# Tracing substitutions in a minibinder against a Roadblock/LC7 protein

The starting design was a 72-residue helical minibinder with no dependable predicted position on its target, a Roadblock/LC7 domain-containing protein from Comamonadaceae. All structures and binding effects described here came from computation, not from experiments at the bench.

Target sequence: MSELPSTIKHFFPPATSVSGISTVMSPQGGVRAIAQAVIQCVGGLKVGAVGPGVVYATSDIEFHKALRLDREVVGRAWRRQLGELMSVGDAHHAHIMLFVDSNASFYAFTDPDGKLYSLGRFAQAMEALLLGLDYGMPLEADG

Starting binder sequence: MKKVTLRDLREFLREIAKKSPSLAEEVAPFKGYPRQLVKHLKILRGYYRRALGDDELFEKIVEAEEVDEDDV

Each variant was built on the working design, the best found up to that point, and compared with it. Substitutions always refer to binder residues.

## Q36→E + K39→A

Q36 and K39, both in helix 3, had no assignable contacts. With both substitutions applied, predicted binding was reduced. The pair made the helix more negative, but the variant found no settled position, so the contacts offered no explanation.

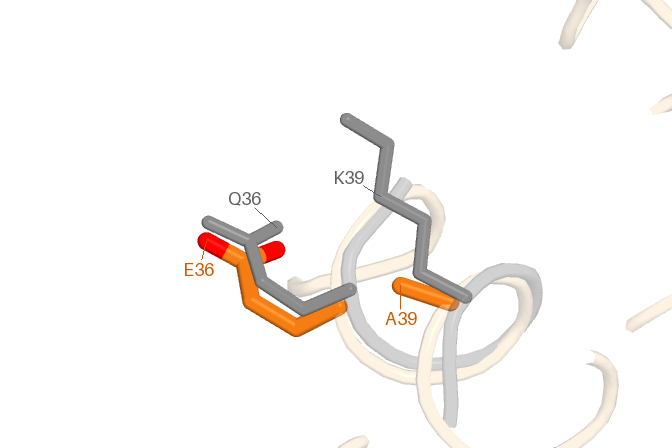
Q36→E + K39→A, with the old binder laid onto the new pose and no target residue near enough to draw; close-ups show old side chains in gray, new ones in orange and target residues in blue. Each close-up shows one of several predicted models, with close polar atoms joined by dashes; the text follows the consensus of the predictions, so the two can differ.

## F30→W + Q36→N

This variant enlarged the aromatic ring at position 30 in helix 2 and shortened the amide at 36, neither of which had known partners. The pair seemed to hurt modelled binding. Placement remained uncertain, and the starting design was retained.

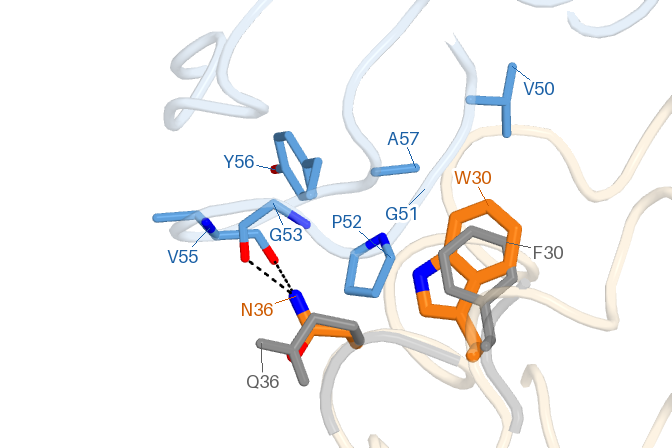
F30→W + Q36→N, with target residues V50, G51, P52, G53, V55, Y56 and A57.

## I43→S

I43, a branched hydrophobic residue in helix 3 with no established contacts, became a small, polar serine. The predicted interaction with the target suffered. No reliable pose emerged, though losing nonpolar surface or weakening the helix could have contributed.

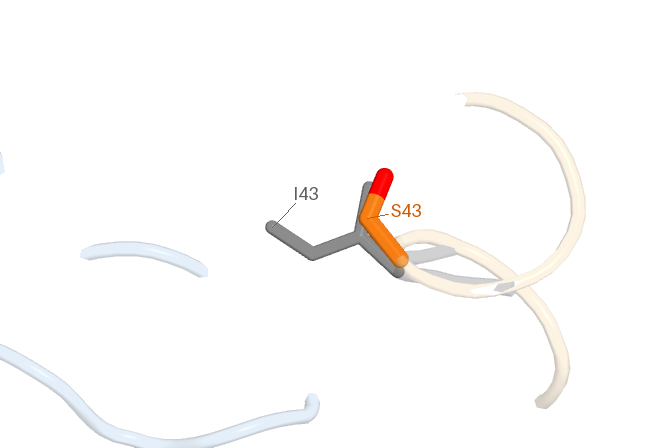
I43→S, with the old binder laid onto the new pose and no target residue within drawing distance.

## L44→I + R45→I

These neighbors in helix 3, also without defined partners, both became isoleucine. The variant was predicted to bind worse and was dropped. It had no trustworthy placement. Isoleucine branches close to the backbone and suits helices less well than leucine or arginine, which may have mattered.

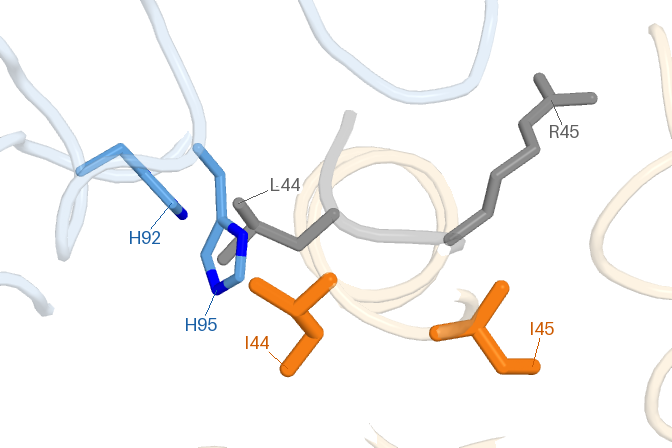
L44→I + R45→I, with the old binder laid onto the new pose, beside target H92 and H95.

## E26→Q + Y33→F + Y47→Q

This set removed a charge in helix 2, a hydroxyl in the following loop and an aromatic ring in helix 3, all at positions with unknown contacts. In the prediction, it looked like a step backward. The binder stayed unplaced, and the effects could not be separated.

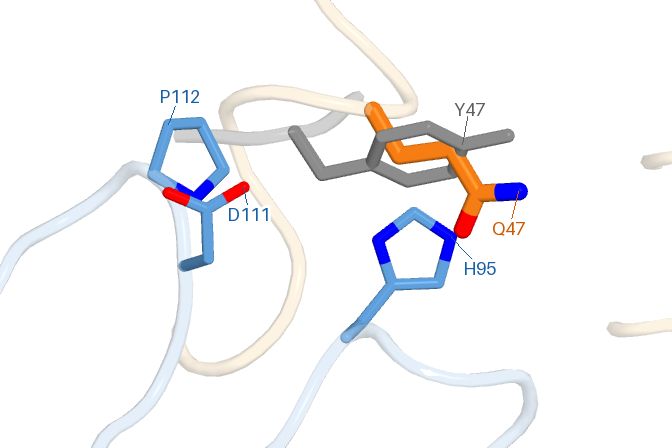
Y47→Q, with target H95, D111 and P112.

## P29→T + Y33→A + I43→V

Threonine replaced a proline in helix 2, while the side chains at 33 and 43 shrank. None of the originals had a defined partner. The model indicated impaired binding. Again there was no credible interface from which to read a cause.

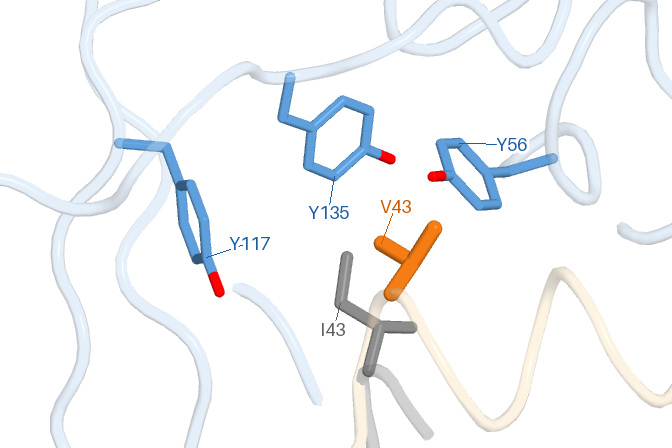
I43→V, with target Y56, Y117 and Y135.

## F30→G + H40→M + R45→H

Position 30 lost its side chain, and helix 3 received methionine and histidine, all still without contacts to compare. With these substitutions applied, expected binding fell. The pose stayed unresolved. Glycine tends to loosen helices, but its share of the loss was unknown.

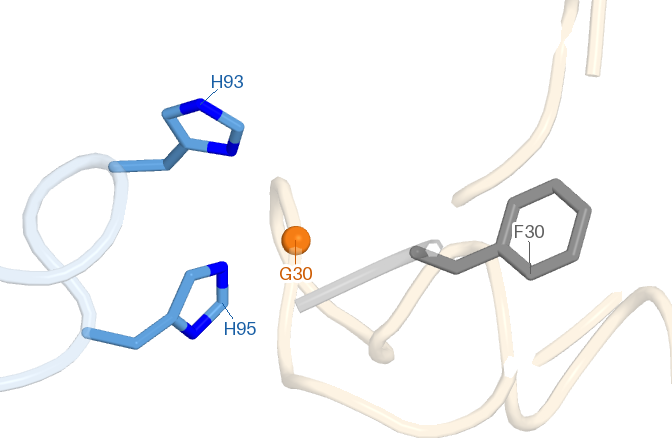
F30→G, with the old binder laid onto the new pose, near target H93 and H95.

## P29→F + Y33→L

An aromatic ring was added at 29 and removed at 33, where neither original residue had a dependable contact. This seemed to weaken predicted binding. The variant did not settle on the target, leaving the reason open.

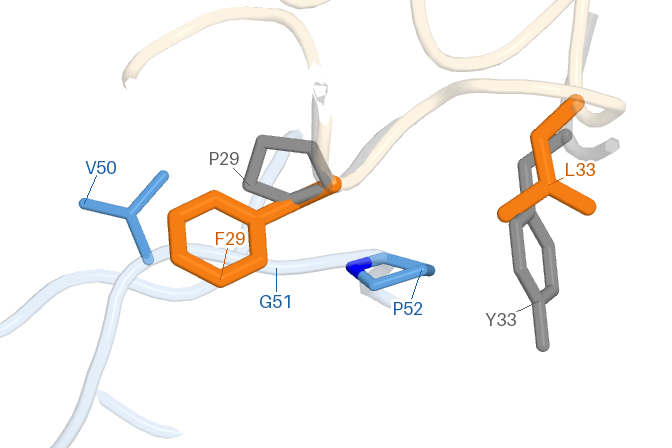
P29→F + Y33→L, with target V50, G51 and P52.

## H40→F + G46→H

Two helix 3 residues with no assigned partners were exchanged for larger ones. The modelled interaction suffered, and no convincing pose appeared to explain why. The starting sequence remained the working design.

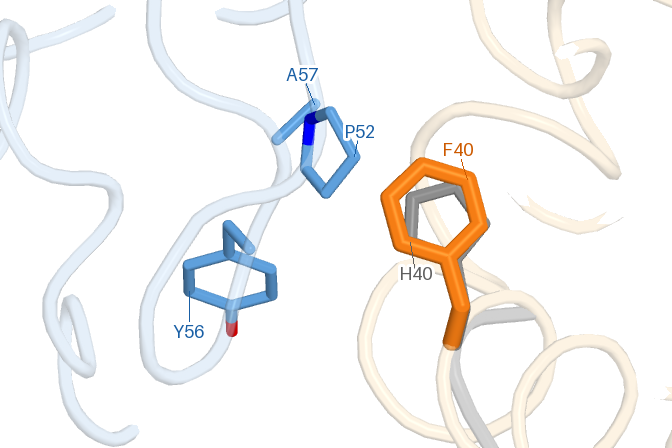
H40→F, with the old binder laid onto the new pose, beside target P52, Y56 and A57.

## I43→L + R50→K

Both substitutions were conservative changes in helix 3, at positions with no established contacts. The variant was predicted to bind better and became the working design.

The binder now had a defined pose. L43 nestled against target Y56, T110, Y117 and Y135, while K50 only grazed target P112. Leucine branches farther from the backbone than isoleucine, so it plausibly fitted this tyrosine-rich patch better, while serine and valine may have been too short. The contacts pointed toward L43, although neither substitution was tested alone.

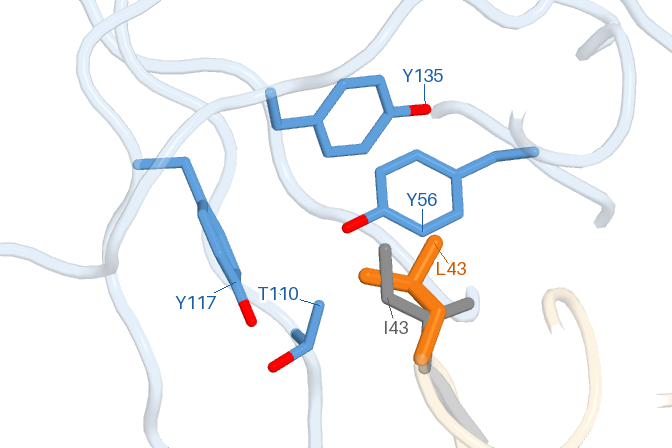
I43→L, with target Y56, T110, Y117 and Y135.

## Y33→N + L44→E

In the working design, loop residue Y33 rested on target P52, and L44 lay against target H92, H95 and T110. Replacing them with asparagine and glutamate looked like a large step backward in predicted binding.

The defined pose vanished. Asparagine could not supply a ring to cover the proline, and glutamate may have been costly to bury near target D113. Either change, or both, could have been responsible.

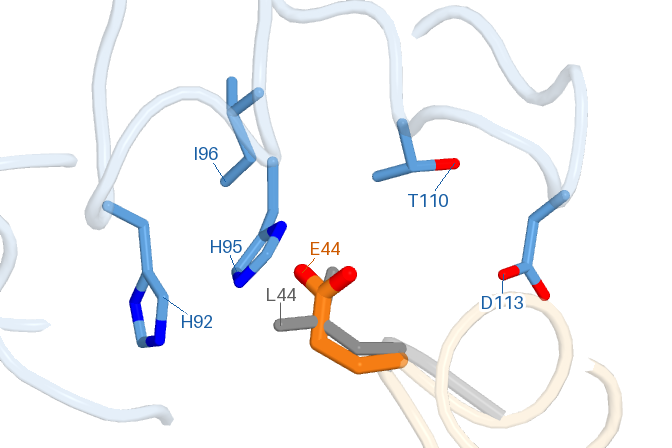
L44→E, with the variant laid onto the earlier design's pose, among target H92, H95, I96, T110 and D113.

## L44→F

Here only L44 changed, trading the leucine that met target H92, H95 and T110 for an aromatic residue. The model indicated essentially unaltered binding, so the working design kept its leucine.

F44 preserved those contacts and also reached target I96, and the backbone of binder R45 gained a hydrogen bond to target D113. However, binder F30 lost touch with target G51 and P52, as did binder H40 with target H92. The gains and losses apparently cancelled.

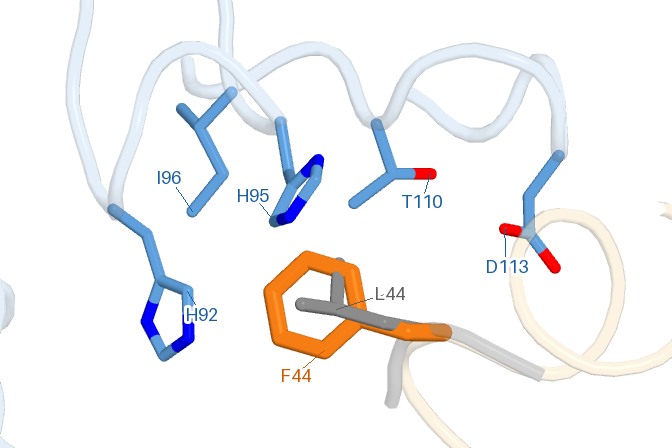
L44→F, with target H92, H95, I96, T110 and D113.

## K39→R + H40→T + L44→F

This variant combined the same phenylalanine with changes to K39, which lay along target V55 and Y56, and H40, which touched target H92. With all three applied, predicted binding was enhanced, and they were carried forward.

R39 kept lysine's partners, and F44 again extended to target I96. T40 sat against target A57 and hydrogen-bonded to its backbone, while binder Q36 lost contact with target P52. Since L44→F alone had been neutral, the gain probably required one or both of the other substitutions. Threonine's compact shape and hydroxyl offered a plausible explanation, as it could approach the target loop closely and satisfy a backbone polar group.

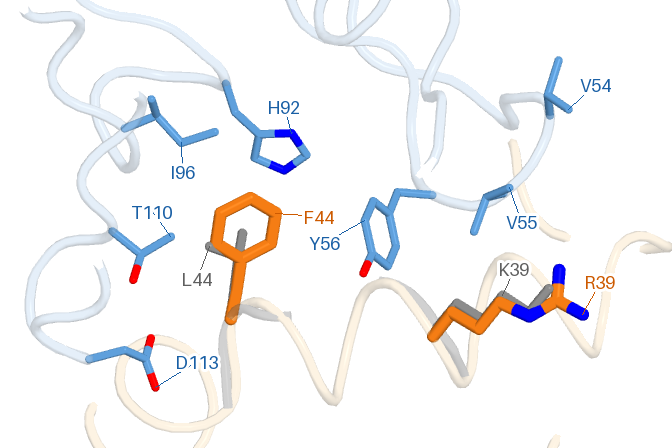
L44→F and K39→R, with target V54, V55, Y56, H92, I96, T110 and D113.

## R39→A + L43→V + F44→R

R39 had covered target V55 and Y56, L43 had met target Y56, Y117 and Y135, and F44 had occupied the site formed by target H92, H95, I96 and T110. Shortening the first two and charging the third seemed to hurt modelled binding severely.

The variant could no longer be placed reliably. Alanine and valine presumably left gaps, and arginine may have been hard to bury. Both charges tried at 44 had now accompanied large losses, though always alongside other substitutions.

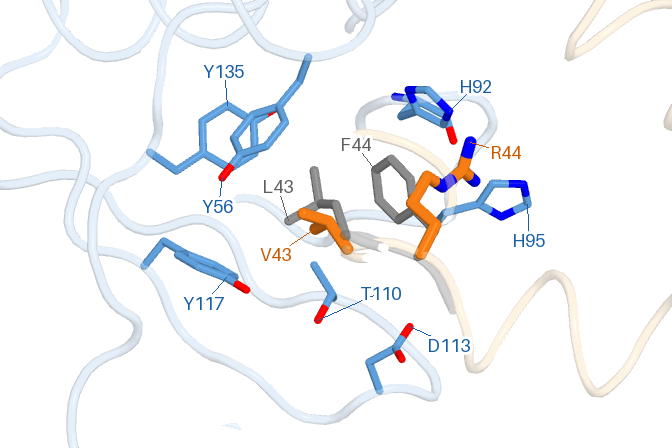
F44→R and L43→V, with the variant laid onto the earlier design's pose, among target Y56, H92, H95, T110, D113, Y117 and Y135.

## P29→L

P29, in helix 2, only brushed target V50, G51 and P52. When leucine replaced it, the predicted interaction benefited greatly, and this variant became the working design.

L29 pressed against target V50 and G51, and binder Q36 gained a hydrogen bond to the backbone of target V54. The gain belonged to this substitution alone. Leucine probably reached nonpolar surface that proline had left uncovered, and restoring a backbone NH may have steadied the helix. Threonine and phenylalanine had not helped here, but each had come with other substitutions in a binder that lacked a pose.

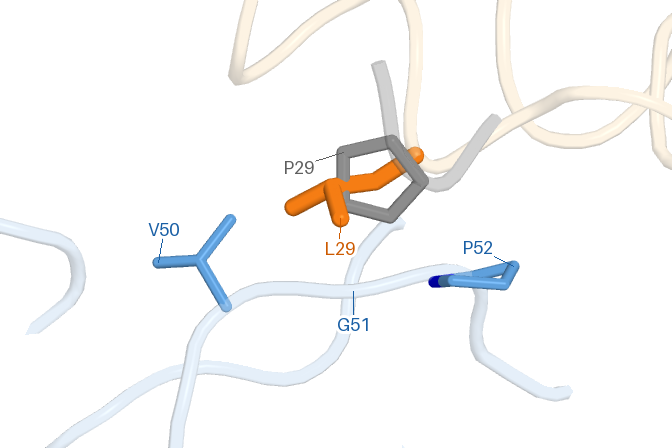
P29→L, with target V50, G51 and P52.

## F30→I + R39→I + T40→F

F30 lay against target G51, P52 and A57. R39 by now hydrogen-bonded to the backbone of target V55 while covering V55 and Y56, and T40 bonded to the backbone of target A57. The variant making all three positions hydrophobic in these new ways was predicted to bind far worse and was dropped.

Its pose became uncertain. Neither I39 nor F40 could form side-chain hydrogen bonds, F40 may have crowded the target loop, and I30 lacked a flat ring. Their individual contributions were unresolved.

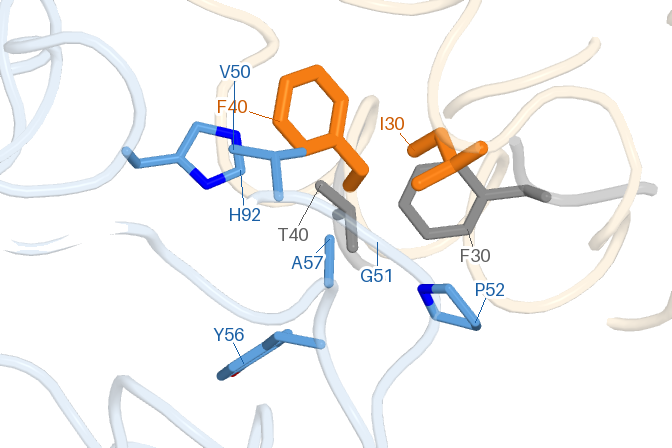
F30→I and T40→F, with target V50, G51, P52, Y56, A57 and H92.

## What the target favors

The best design overall carried P29→L + K39→R + H40→T + I43→L + L44→F + R50→K. It had a confidently modelled interface and far better predicted binding than the start.

Final binder sequence: MKKVTLRDLREFLREIAKKSPSLAEEVALFKGYPRQLVRTLKLFRGYYRKALGDDELFEKIVEAEEVDEDDV

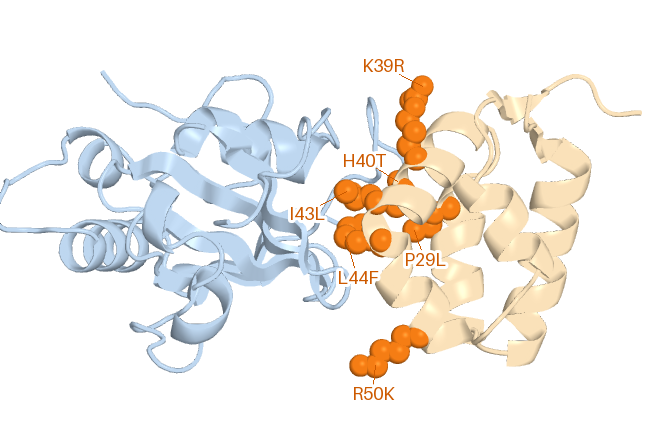
The final complex, with the target in pale blue, the binder in pale orange and side chains that differ from the start as orange spheres.

The predictions favored a hydrophobic center on binder helix 3: leucine at 43 against target Y56, Y117 and Y135, and phenylalanine or leucine at 44 beside target H92, H95 and T110.

Along the target loop from V50 to A57, they favored both nonpolar cover and polar partners. Binder L29, F30 and Y33 covered the stretch from V50 to P52. Binder Q36 hydrogen-bonded to the backbone of target G53 and V54, R39 to that of V55, and T40 to that of A57.

Elsewhere, binder E26 hydrogen-bonded to target H93, binder Y47 to target H95, and the backbone of binder R45 and G46 to target D113. These side chains and backbone contacts were never probed singly.

The predictions argued against proline at 29 and, less directly, against small or beta-branched residues at 43, charge at 44, loss of the rings at 30 and 33, and purely hydrophobic side chains at 39 and 40. Most of those cautions came from combined substitutions, so they remained inferences.